# Mutating a minibinder against a DegV family protein

The target was a DegV family protein from Bacillaceae.

Target sequence: MNVAVITDSTSYIPQTIRNEMNIHMIPLSVVFGTQSYQEETDITTEEFYKKVKENEQLPKTSQPSIGLITEKLKELAVKGFDQAIFITLSSGISGTFQSVVTAETIVEGIEVHPFDSEISCMAQGFYVLEAAEMAAQGHDAEPIIQRLHAIKASMRAVFMADDLTHLHRGGPIKWYTGINWQYAPG

Starting binder sequence: MRIETRRYTDAQARELLRAAGRRGDRIGEWERKYYTLFFVFDPQNRRTALYMVWRDGSAVAEEYHN

All structures and outcomes here were computed, and none was measured in an experiment.

## The binder's outer strands and loops

The first candidate combined D to L at position 25 with Y to A at position 64, and was predicted to destabilize the complex. Binder D25, in a loop, had only grazed target Y176, T177 and G178, while Y64 on strand 5 had rested against target F159. Alanine probably gave up that aromatic contact, but no reliable pose emerged, and the two effects could not be separated.

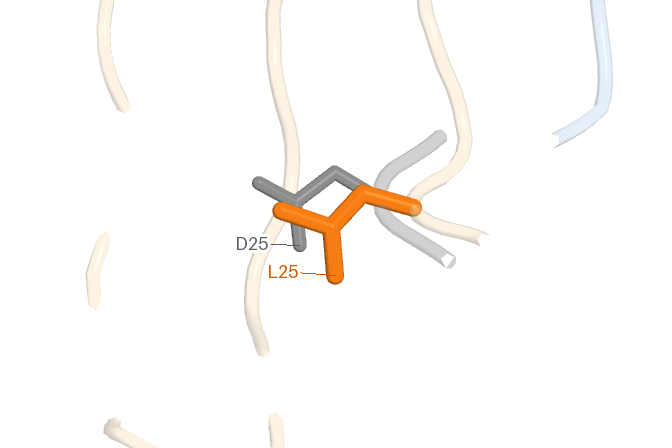
D to L at position 25, with the old side chain gray and the new one orange; target residues, blue in the close-ups, are too distant to appear here. These views use one predicted model apiece and draw its polar contacts as dashes; a bond that most other predictions lack is treated as absent in the text.

W to F at position 54, on strand 4, was predicted to stabilize the complex. The tryptophan had touched target I13, P14, I17 and L129, whereas phenylalanine kept only P14 and I17. The smaller ring may have fitted this nonpolar patch more comfortably, though the contacts alone did not explain the gain. This candidate became the parent, the best design so far and the basis for further mutations.

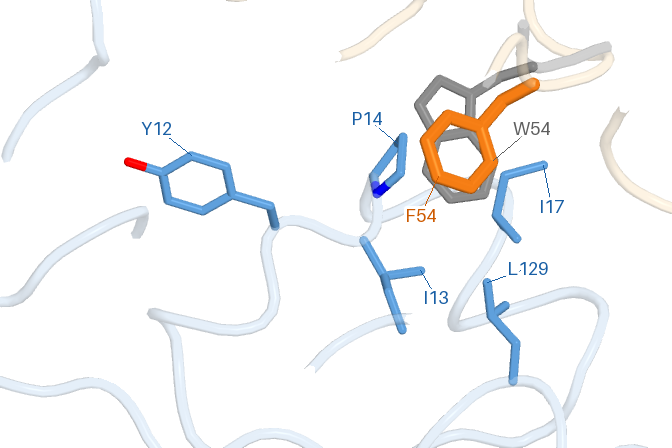
W to F at position 54, beside target I13, P14, I17 and L129.

Pairing R to K at position 26 with F to D at position 54 was predicted to destabilize the complex severely. The binder's loop residue R26 had lain against target W175 and T177, and the model could no longer place the binder confidently. A carboxylate facing nonpolar target P14 and I17 was the likelier culprit, although it was not tested alone.

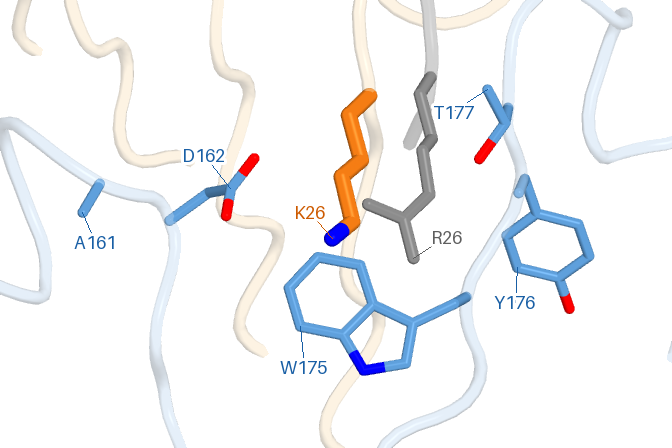
R to K at position 26, near target D162, W175 and T177.

The next candidate carried L to A at position 17 and D to Q at position 56. Strong destabilization was predicted, with no dependable pose. In the parent, L17 on the binder's helix had contacted target W181, and loop residue D56 had sat against target T16 and I17. Disturbing either site could have been responsible.

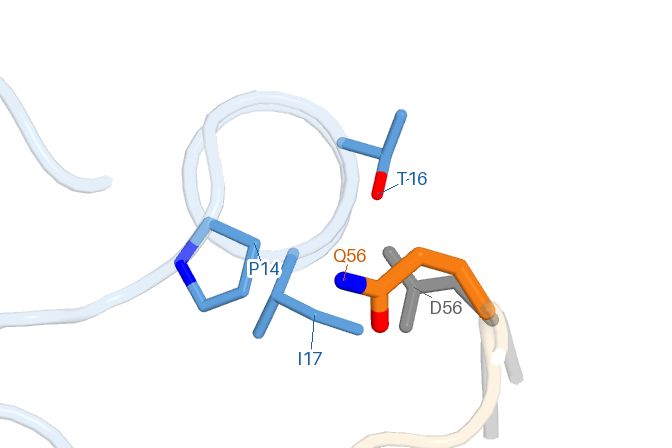
D to Q at position 56, near target P14, T16 and I17.

## Along the target's helices

R to E at position 32 was predicted to destabilize the complex. This loop arginine had formed salt bridges with target E130 and E133, despite lying near target R169. Glutamate lost them and put a negative charge beside E133, probably turning attraction into repulsion. Binder W30 also lost its hydrogen bond to the backbone of target G171.

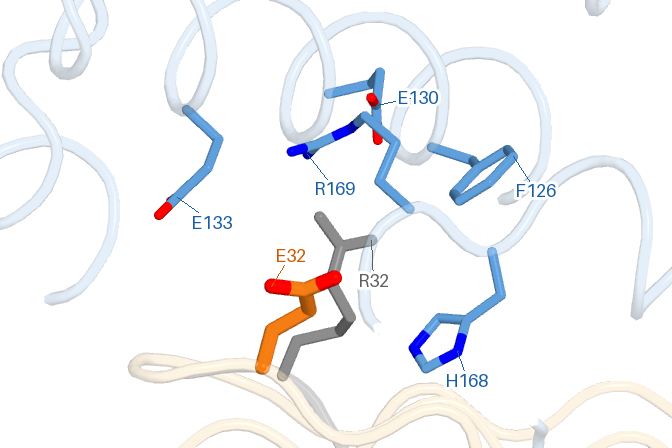
R to E at position 32, near target E130, E133 and R169.

On its own, D to H at position 56 was predicted to destabilize the complex greatly. Aspartate had nestled against target T16 and I17, but histidine yielded no trustworthy pose. A short acidic side chain may suit this spot near the start of a target helix, where the backbone carries partial positive charge.

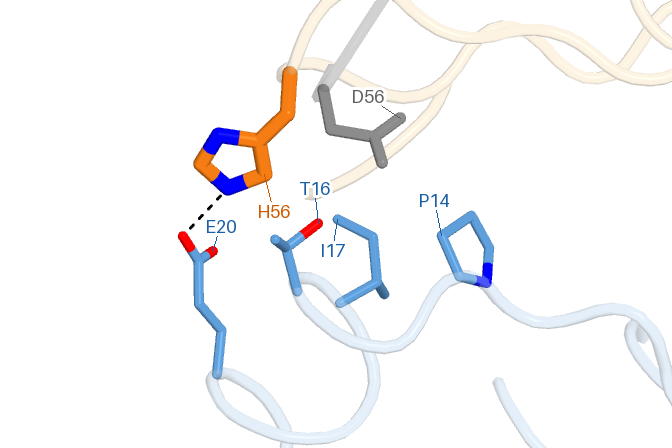
D to H at position 56, near target T16, I17 and E20.

R to K at position 7, together with D to K at position 56, was predicted to make the complex less stable. On strand 1, binder K7 settled against target Y12, which arginine had only brushed. Binder K56, however, lost the contacts with target T16 and I17 and found no lasting replacement. That loss plausibly outweighed the gain, and the parent stayed.

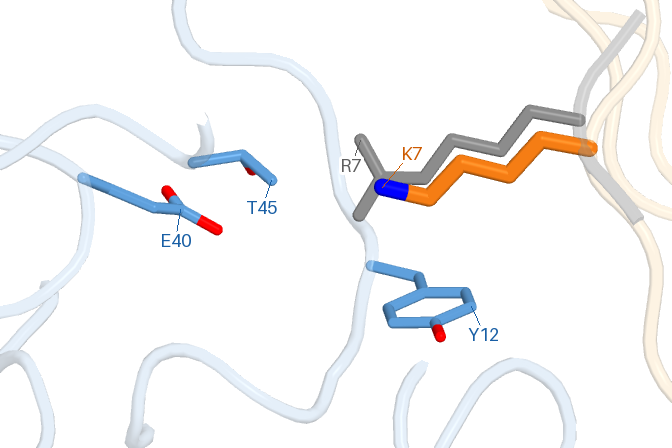
R to K at position 7, near target Y12, E40 and T45.

With F to Y at position 54, predicted stability was essentially unchanged. Tyrosine kept target P14 and I17 and also reached I13 and L129, as tryptophan had. The site apparently tolerated a hydroxyl, but broader contact brought no advantage, so phenylalanine was retained.

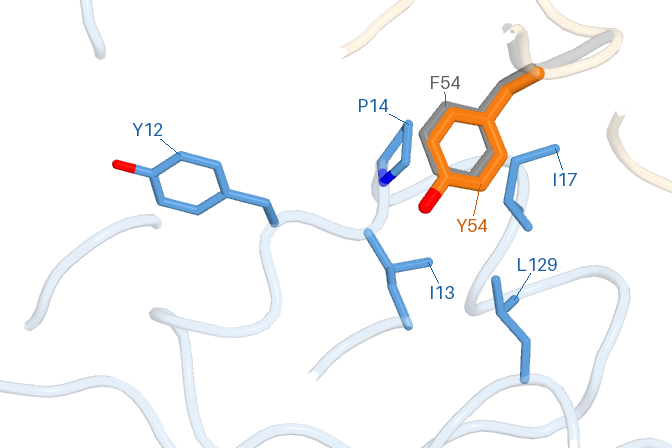
F to Y at position 54, beside target I13, P14, I17 and L129.

F to G at position 54 was predicted to destabilize the complex sharply, leaving its arrangement uncertain. Glycine removed the ring that had covered target P14 and I17, and it may also have loosened the strand, since glycine favors β-structure poorly.

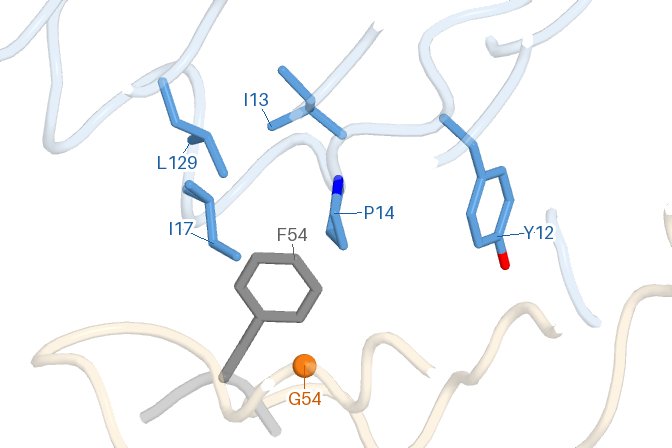
F to G at position 54, near target P14, I17 and L129.

## The face of the binder's sheet

For R to W at position 47, the prediction was a less stable complex. Both side chains lay against target V158 and F159 from strand 4, so the contacts offered no clear explanation. Adding hydrophobic bulk beside nonpolar residues was evidently not enough.

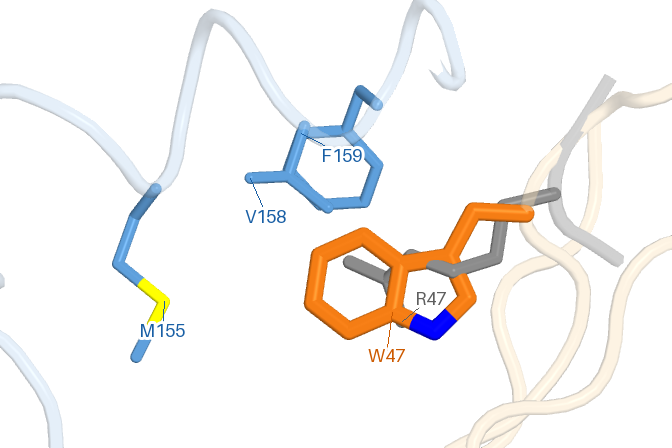
R to W at position 47, near target M155, V158 and F159.

A candidate with M to F at position 52 and R to E at position 55 was predicted to stabilize the complex substantially. On strand 4, phenylalanine met the same target residues as methionine, M122, F126 and L129, and its rigid ring may have filled that hydrophobic surface better. In the adjoining loop, binder E55 traded a salt bridge with target E20 for a seemingly unfavorable pairing of like charges. Elsewhere, binder I3 gained contact with target I119. Neither mutation was tested alone, so neither could take the credit, and both passed into the new parent.

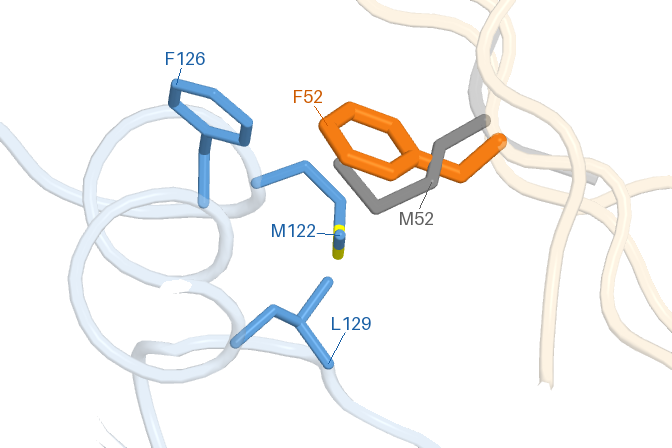
M to F at position 52, against target M122, F126 and L129.

Y to D at position 35 plus E to P at position 62 was predicted to destabilize the complex heavily, and gave no credible pose. Binder Y35 on strand 3 had covered target L129, while E62 on strand 5 had hydrogen-bonded to the backbone of target M122 and A123. Aspartate suits a leucine neighbor poorly, and proline both lacks a polar side chain and distorts strands, so either could have done the damage.

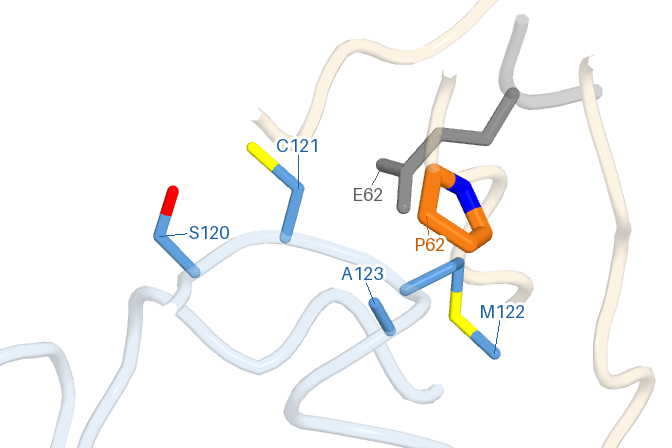
E to P at position 62, laid onto the parent's pose near target C121, M122 and A123.

## Around target D162 and W181

A large destabilization was predicted for F to L at position 41, on strand 3. Phenylalanine had touched target D162 and W175; leucine kept W175 but met A161 in place of D162. Binder R26 also lost its salt bridge to target D162, and binder T48 its hydrogen bond to the backbone of target F159. The broad, flat ring may have helped hold this region in place.

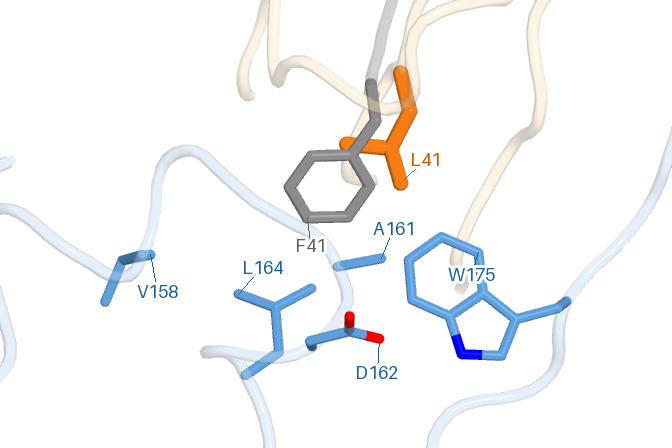
F to L at position 41, near target A161, D162 and W175.

R to L at position 26 was predicted to stabilize the complex. Arginine had paired with target D162 and leaned on target W175 and T177, whereas leucine made no consistent target contact. The pose shifted: binder I27 lost its backbone hydrogen bond to target Y176, while binder I3, F39 and F41 gained contacts with target C121, W181 and A161, respectively. The benefit probably came from this rearrangement, and the candidate became the parent.

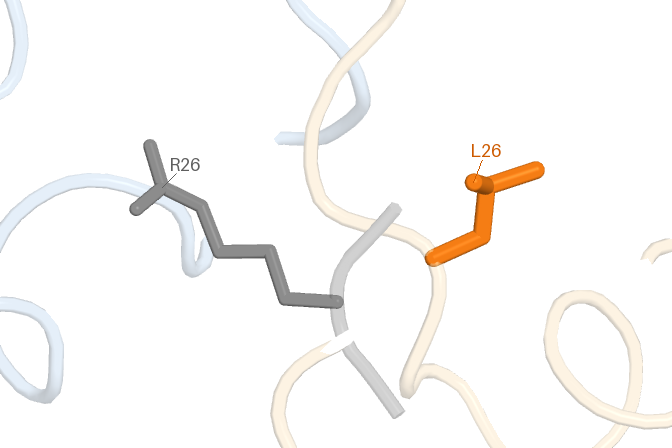
R to L at position 26, with the old binder laid onto the new pose and no target residue close enough to draw.

Combining Y to K at position 34 with R to M at position 46 was predicted to destabilize the complex. Binder K34, in a loop, kept target M21 but lost E20. On strand 4, M46 gave up arginine's salt bridge with target D162 and touched target A184 and P185 instead. The pose moved, pulling binder F39 off target W181 and binder F41 off target A161 and T165. The lost bridge may have mattered, but the mutations were not separated.

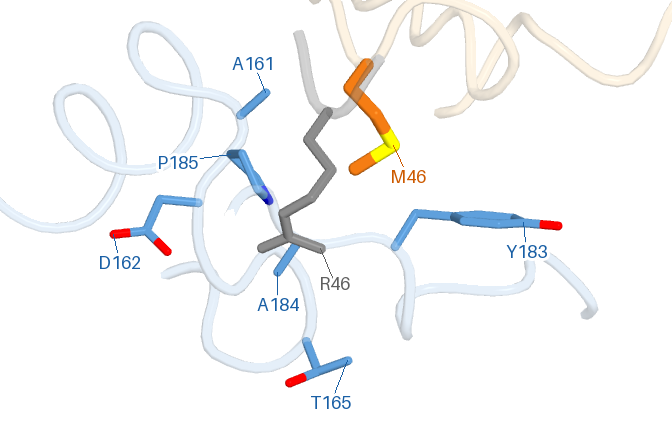
R to M at position 46, near target D162, A184 and P185.

L to Q at position 37 was predicted to destabilize the complex drastically. From strand 3, leucine had contacted target F126 and W181, and glutamine produced no convincing pose. Burying a polar amide against these aromatic rings was probably costly.

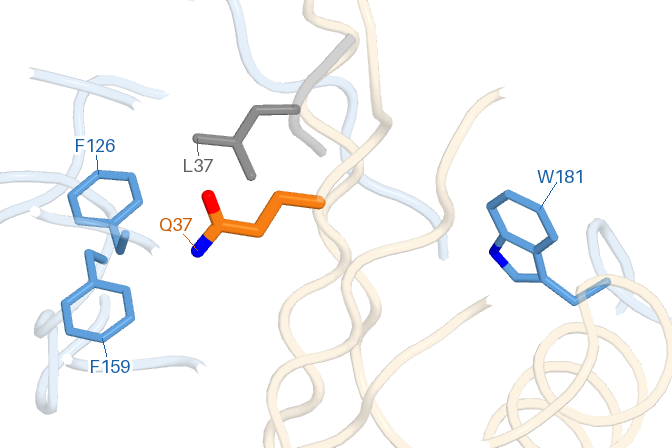
L to Q at position 37, near target F126, F159 and W181.

## What the target wants from a binder

The best design carried R to L at position 26, M to F at position 52, W to F at position 54 and R to E at position 55. Its interface was confidently modelled and predicted to be far more stable than the starting one.

Final binder sequence: MRIETRRYTDAQARELLRAAGRRGDLIGEWERKYYTLFFVFDPQNRRTALYFVFEDGSAVAEEYHN

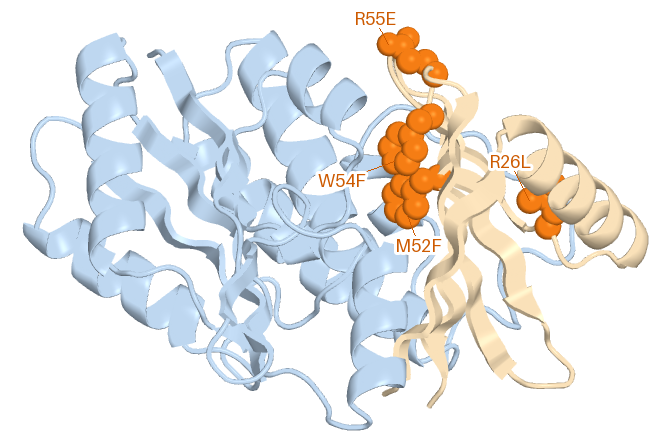
The final complex, with the target pale blue, the binder pale orange and the side chains that differ from the start as orange spheres.

The predictions favored a hydrophobic sheet face: binder L37 against target F126 and W181, F41 beside target A161 and T165, and F or Y at position 54 over target P14 and I17. Binder F52 covered target M122, F126 and L129, though it was favored only in combination with E55.

Around that core, they favored a positive R32 facing target E130, a short acidic D56 beside target T16, and leucine over arginine at position 26. Binder R46 paired with target D162, E62 bonded to the target backbone, and Y34, Y35 and Y64 added aromatic contacts, but these were changed only in double mutants, so their individual importance remained uncertain.

The predictions argued against making position 37 polar, removing the ring at 41 or 54, reversing the charge at 32, and placing histidine at 56 or tryptophan at 47.